# Fitting a minibinder to an Acidocella acetyltransferase

A surface that mixes hydrocarbon with positive charge poses a double problem: a binder has to cover the greasy part without stranding the charges away from water. This site on the histone acetyltransferase HPA2-related acetyltransferase from Acidocella is such a surface, with leucines, valines and glycines bordered by arginines and lysines.

Target sequence: MTLPPPTPRAKLELETVTGEEAQAALPDLARLRIEVFREFPYLYDGDEAHERDYLQTYVRVKGAAIVLARIGERIVGAATCLPLSAETQAVKTPFLEAGIDISDIFYFGESVLEKAYRGRGLGVGFFVARERQARAYGATLAAFCAVQRPASHWLRPDGYQPLDGFWTKRGFTRREDLVCQMSWRDVDEAAASTKNLTFWTKRL

Starting minibinder, 69 residues: QPPPSNMSFFERLIDFLLERGASDALDIVFEFIEDDDEDEETIRAALEALRDAGFDLSDEDFEELLRAR

Structure prediction before any mutation:
Amino acid sequence: MTLPPPTPRAKLELETVTGEEAQAALPDLARLRIEVFREFPYLYDGDEAHERDYLQTYVRVKGAAIVLARIGERIVGAATCLPLSAETQAVKTPFLEAGIDISDIFYFGESVLEKAYRGRGLGVGFFVARERQARAYGATLAAFCAVQRPASHWLRPDGYQPLDGFWTKRGFTRREDLVCQMSWRDVDEAAASTKNLTFWTKRL
Amino acid sequence: QPPPSNMSFFERLIDFLLERGASDALDIVFEFIEDDDEDEETIRAALEALRDAGFDLSDEDFEELLRAR
């Protein structure tokens, strides 16, 4: 009995999807979000059904897109983007209260990768692909927000590497003047609590 | 005056390849990115690997990608 021939190596690919293709990816995106955002600093205790309902926005909104990282047929990461005007009021409020016109702002919703695929340049690829979507839409500013946790947080991993330097190298600037609030239940909490998230912005 | 572009070399390379729909080339480039390391030796090795794999990079493409960093 001979061994089967070796399978060709699956290639790591990035693909920006919209519409029906984005719809087909939502179950994987929901699972990836729950897995990755359970980690510090988000500590998010979520469920897949709620996530899939939330993610419908990225399928329905004109200009919205999902960037998929795949190896073969397997989705190992994803990043989302859409016009800021289509986001929830909570996300828009800091800009509106500051008197900022949001019509030309593109929002980067999330970026998630399976742990085995981090540190290999895919995060850079996610930013490049979403900035291309933003420019095609006609946006002049990209924005995302990030949760801040105390340095002494008891669930902070030893050797945790903050992403602030990575985001700065992507050309983003921290906006301490733009803070939104979101609520979720941390994995160590009995009930949901309010988190502060600080925006980062980049001129395109 | 607007500020100059602050795209890094590998950001410009990925953008260039996405514009051409070159998914095979992205897999090659990712072998050279390690925590966004952009030293000169790594940059030239990445460009040479793309050419060696048969990706059509003109001399003008090489010069433009190198000049932008």

The binder's first helix lays I14 and L18 against a target helix, while its E11 pairs with target R170 and its D15 and E19 with target R132. From the second helix, binder L26, D27 and F30 reach the target strand carrying L12 and L14.

Each step changes the best design so far, called the incumbent, and is compared with it. All structures and outcomes here are computed predictions rather than measurements, and real binding may differ.

## Step 1: E11Q+L18F+E19Q+F30L

With E11Q+L18F+E19Q+F30L, predicted affinity decreases. The glutamines give up salt bridges to target R170 and R132, although Q11 hydrogen bonds to the former. Binder F18 reaches more of the target, while L30 loses target L14. Lost charge pairing or lost packing could be responsible, and the starting design stays.

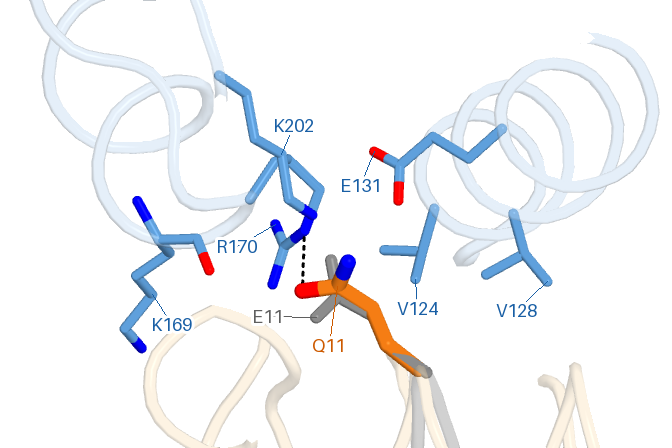
E11Q near target V128 and R170, with the old side chain gray, the new one orange and target residues blue. These views use one predicted model apiece and draw its polar contacts as dashes; the text follows the consensus of the predictions, so the two can differ.

## Step 2: N6L

N6L leaves computed binding about the same and is not kept. The loop asparagine only grazes target G171 and K202, and leucine finds no lasting partner, so the added hydrocarbon apparently has nothing to cover.

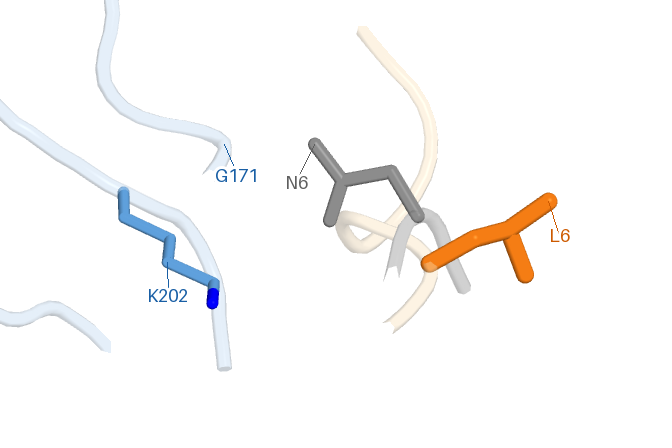
N6L with target G171 and K202.

## Step 3: E34M

E34M ranks far worse and is dropped. Binder E34 sits in a loop and just brushes target G119, yet the methionine variant cannot be placed reliably on the target. That faint contact does not explain so large a loss.

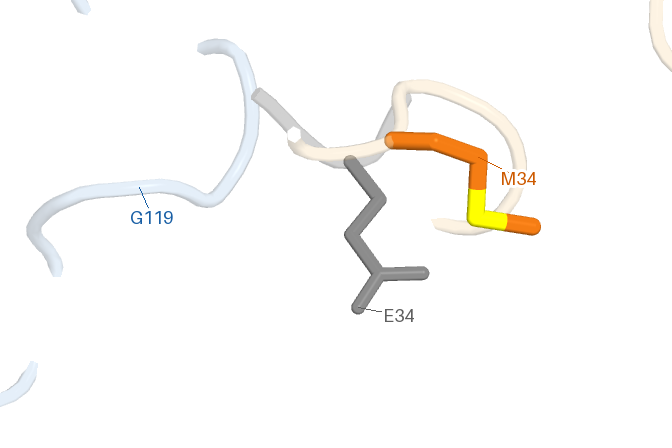
E34M beside target G119, with the variant laid onto the earlier design's pose.

## Step 4: S8T

S8T is expected to enhance affinity and enters the incumbent. Serine in this binder loop hardly reaches target R170, whereas threonine rests against target K169. Its extra methyl group may suit the hydrocarbon stem of the lysine.

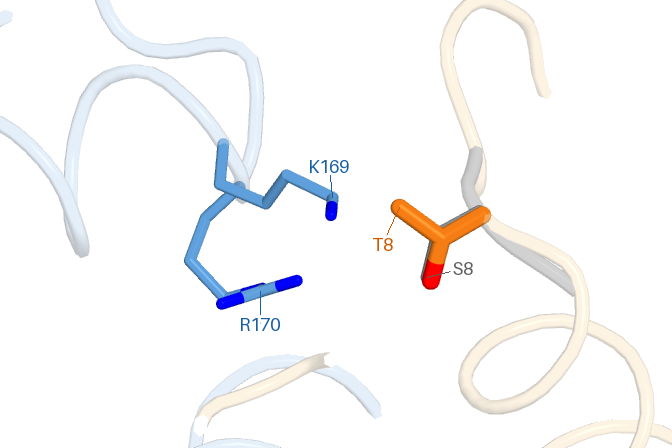
S8T with target K169 and R170.

## Step 5: L18F

For L18F alone, predicted affinity is essentially unchanged. Leucine on the first helix already contacts target A129 and R132, and the ring adds target L14 and V128. A wider footprint need not be a better one, and leucine stays.

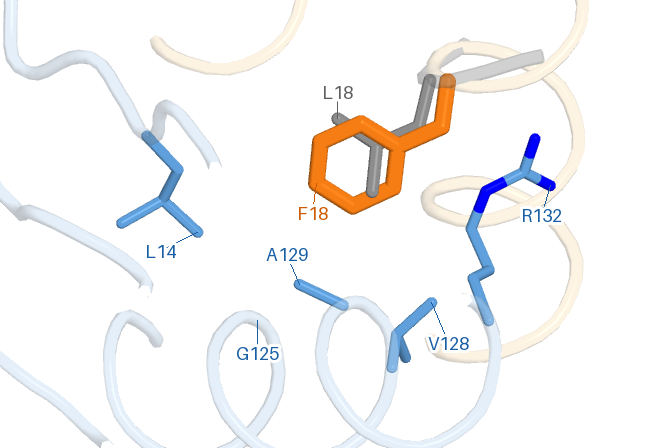
L18F among target L14, V128, A129 and R132.

## Step 6: R69N

R69N ranks about level with the incumbent and is set aside. The binder's last residue has no stable contact with the target in either form, which fits the indifference to its charge.

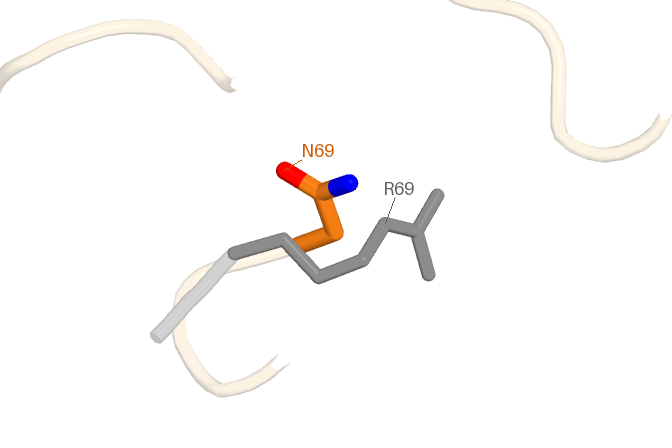
R69N, with no target residue close enough to draw.

## Step 7: L47I

Computed binding holds steady with L47I. Neither isomer engages the target from the binder's third helix, and the incumbent keeps leucine.

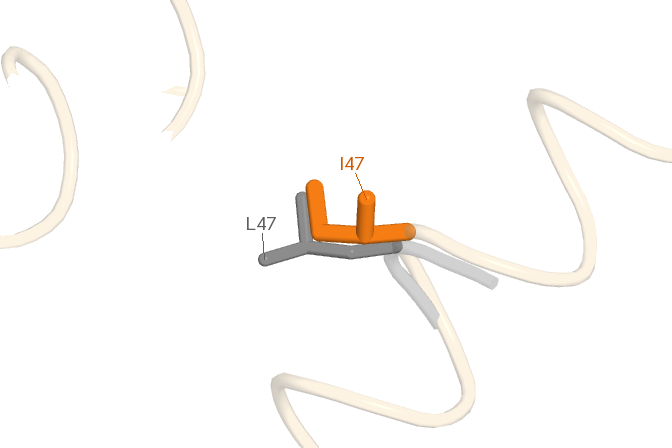
L47I, with no target residue within drawing range.

## Step 8: N6T+D15E+S23D+F30M

N6T+D15E+S23D+F30M is expected to reduce affinity sharply. Binder M30 keeps target L12 and G121 but loses L14 and L122. Binder E15 still pairs with target R135, but the salt bridges from positions 15 and 19 to target R132 both disappear. Binder T6 and D23 remain marginal.

Weakening both helices' contacts at once may explain the size of the drop, despite a new salt bridge from binder D24 to target K11. The set is discarded.

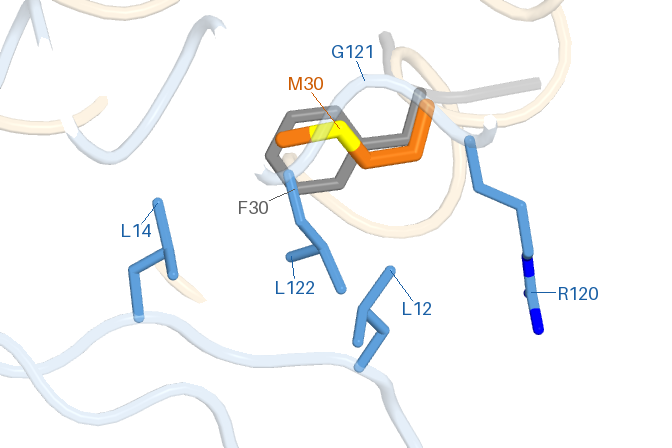
F30M with target L12, L14, G121 and L122.

## Step 9: L18H+D27A+D36S

Computed binding goes down with L18H+D27A+D36S, so the incumbent stands. The more polar H18 loses target A129. Binder A27 gives up a salt bridge to target R9, packing against K11 and a hydrogen bond to the L12 backbone. In the binder's loop, S36 retains a backbone hydrogen bond to target K169 but loses the salt bridge to R170. Any of these losses could contribute.

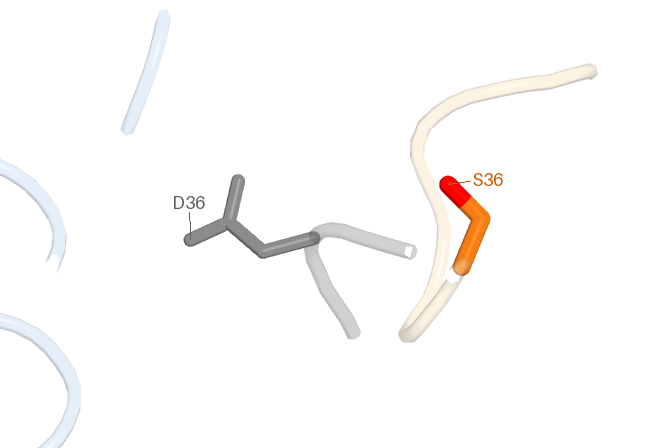
D36S, with the old binder laid onto the new pose and no target residue near enough to draw.

## Step 10: L18I+E19A+F30M

L18I+E19A+F30M ranks worse and is not carried forward. Binder I18 keeps leucine's partners, but A19 cannot pair with target R132, and M30 holds only target L12. Methionine again covers less than phenylalanine, a plausible cause that this combination does not isolate.

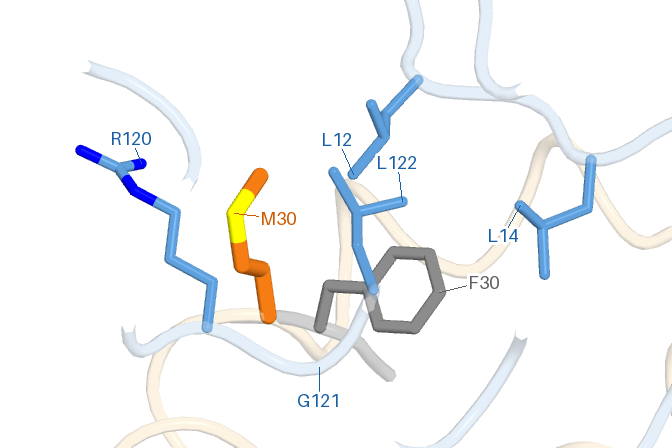
F30M beside target L12, L14, G121 and L122.

## Step 11: E19Q

On its own, E19Q makes little difference to predicted affinity and is not adopted. The salt bridge from the first helix to target R132 is lost, so it seems dispensable, perhaps because binder D15 can pair with the same arginine. With L18F also neutral alone, suspicion for step 1 shifts toward E11Q or F30L.

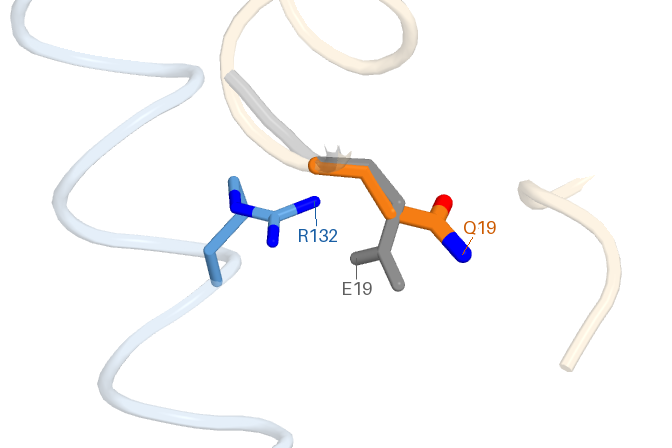
E19Q with target R132.

## Step 12: D15G

Predicted affinity decreases with D15G, and aspartate stays. Binder D15 forms salt bridges with target R132 and R135, whereas glycine only skims target V128 and R132. Glycine removes the whole side chain and also tends to destabilize helices, so the cost may lie in lost bulk or structure as much as in charge.

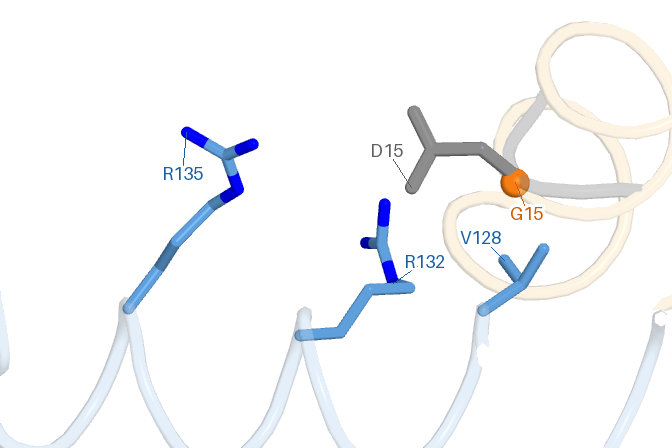
D15G with target V128, R132 and R135.

## Step 13: F30A

F30A is expected to reduce affinity and is rejected. The phenyl ring spans target L12, L14, G121 and L122, while alanine meets only target R120. The binder shifts, and its D27 loses the hydrogen bond to the target L12 backbone. This suggests that the ring seats the second helix between the target's strand and loop.

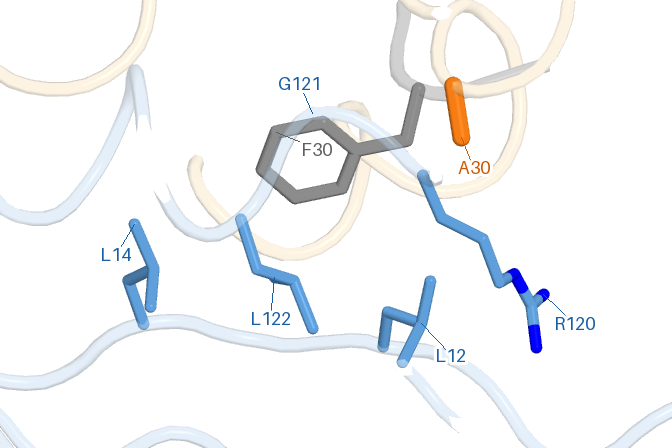
F30A among target L12, L14, R120, G121 and L122.

## Step 14: L26I

L26I ranks worse, leaving the incumbent in place. Both side chains lie against target L14, and binder S23 and D24 even gain contacts, so the interface offers no clear explanation. Isoleucine branches next to the backbone and may fit the second helix less comfortably.

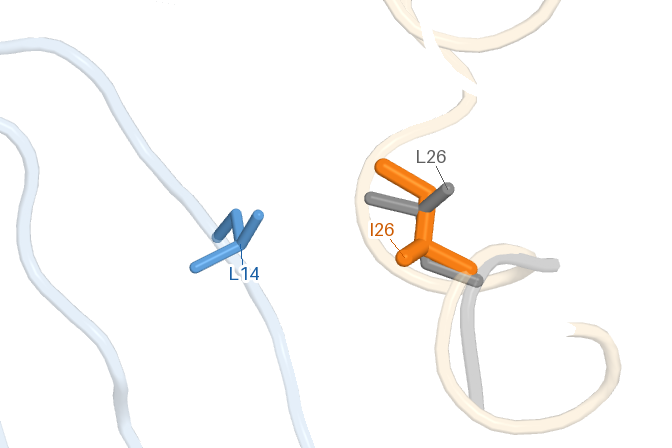
L26I against target L14.

## Step 15: D15L+E19D+A22W

With D15L+E19D+A22W, computed binding goes up, and all three join the incumbent. Binder L15 trades salt bridges for packing against target V128 and R132, D19 preserves the pairing with that arginine, and W22, in a loop, makes no lasting target contact. Elsewhere, binder S23 and D24 gain contacts with the target strand, while D36 loses its hydrogen bond to target K169.

Arginine has a hydrocarbon stem and a charged tip, so a leucine and an aspartate may serve it well together. No single change can be credited, however.

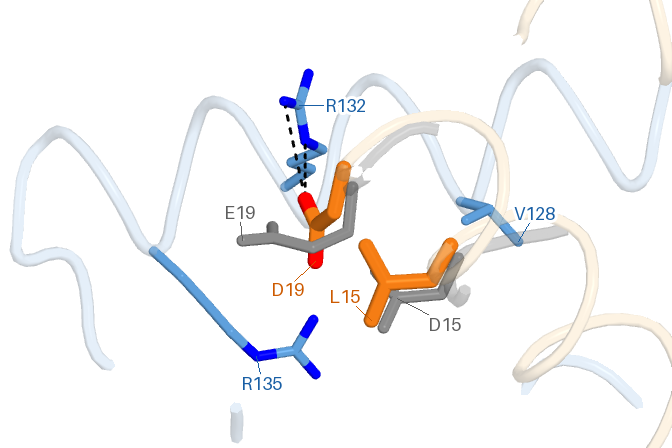
D15L+E19D with target V128, R132 and R135.

## Step 16: P2K+P3F+L26Q+D35E

Predicted affinity increases with P2K+P3F+L26Q+D35E, which becomes the incumbent. Binder Q26 lies against target E13 and L14 and hydrogen bonds to the L14 backbone, taking over that role from binder S23. The binder's K2 and F3 have no steady partners, and its E35 only brushes target G119 and G121. Binder M7 also gains target V128, and binder D24 pairs with target K11.

An amide suits a strand's exposed backbone, making glutamine an appealing explanation, though it is never tested alone.

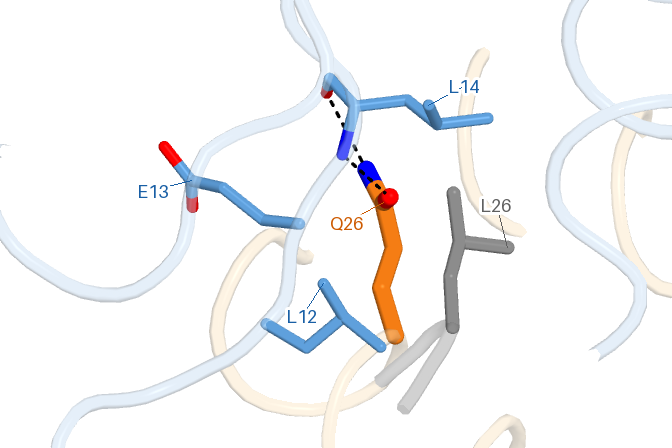
L26Q with target L12, E13 and L14.

## Step 17: E38P

E38P ranks better and is kept. Neither residue holds a contact with the target, but nearby binder D36 now rests against target G119. Proline restricts the backbone and may help indirectly by shaping this loop.

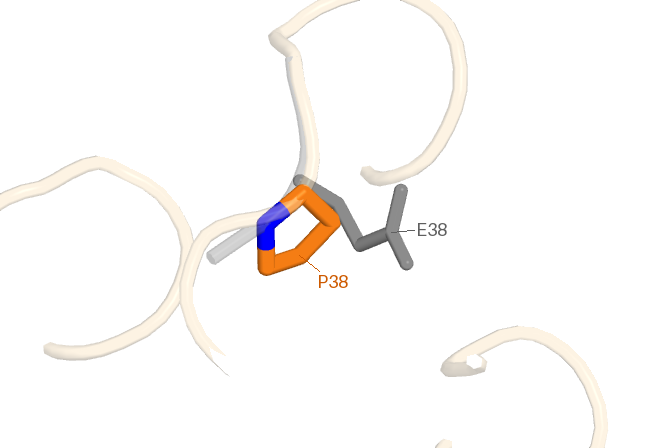
E38P, with no target residue close enough to show.

## The resulting design

The best design carries P2K+P3F+S8T+D15L+E19D+A22W+L26Q+D35E+E38P. It ranks far better than the start, and its interface is predicted with confidence.

Final sequence: QKFPSNMTFFERLILFLLDRGWSDAQDIVFEFIEEDDPDEETIRAALEALRDAGFDLSDEDFEELLRAR

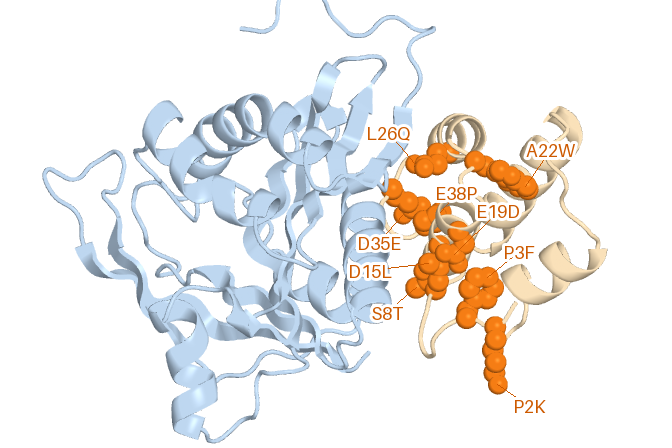
The whole final complex, with the target pale blue, the binder pale orange and side chains that differ from the start as orange spheres.

## What this target wants from a binder

On the first helix, the predictions favor a hydrophobic face flanked by acids. Binder F10, I14, L15 and L18 cover the target from G121 to R132, while binder E11 and D19 pair with target R170 and R132. The charge at position 19 appears optional, at least while position 15 is aspartate, and a ring at 18 brings no predicted gain.

On the second helix, they favor phenylalanine at 30 against target L12, G121 and L122, with binder Q26 and D27 hydrogen bonding to the target strand's backbone. Support for these polar residues, as for L15, comes from combined changes. In the binder's loops, threonine at 8 and proline at 38 each raise predicted affinity as single changes.

The predictions disfavor glycine at binder position 15, isoleucine at 26, methionine at 34 and the combination L18H+D27A+D36S. They also argue for keeping the ring at 30, since every variant that replaces it ranks worse.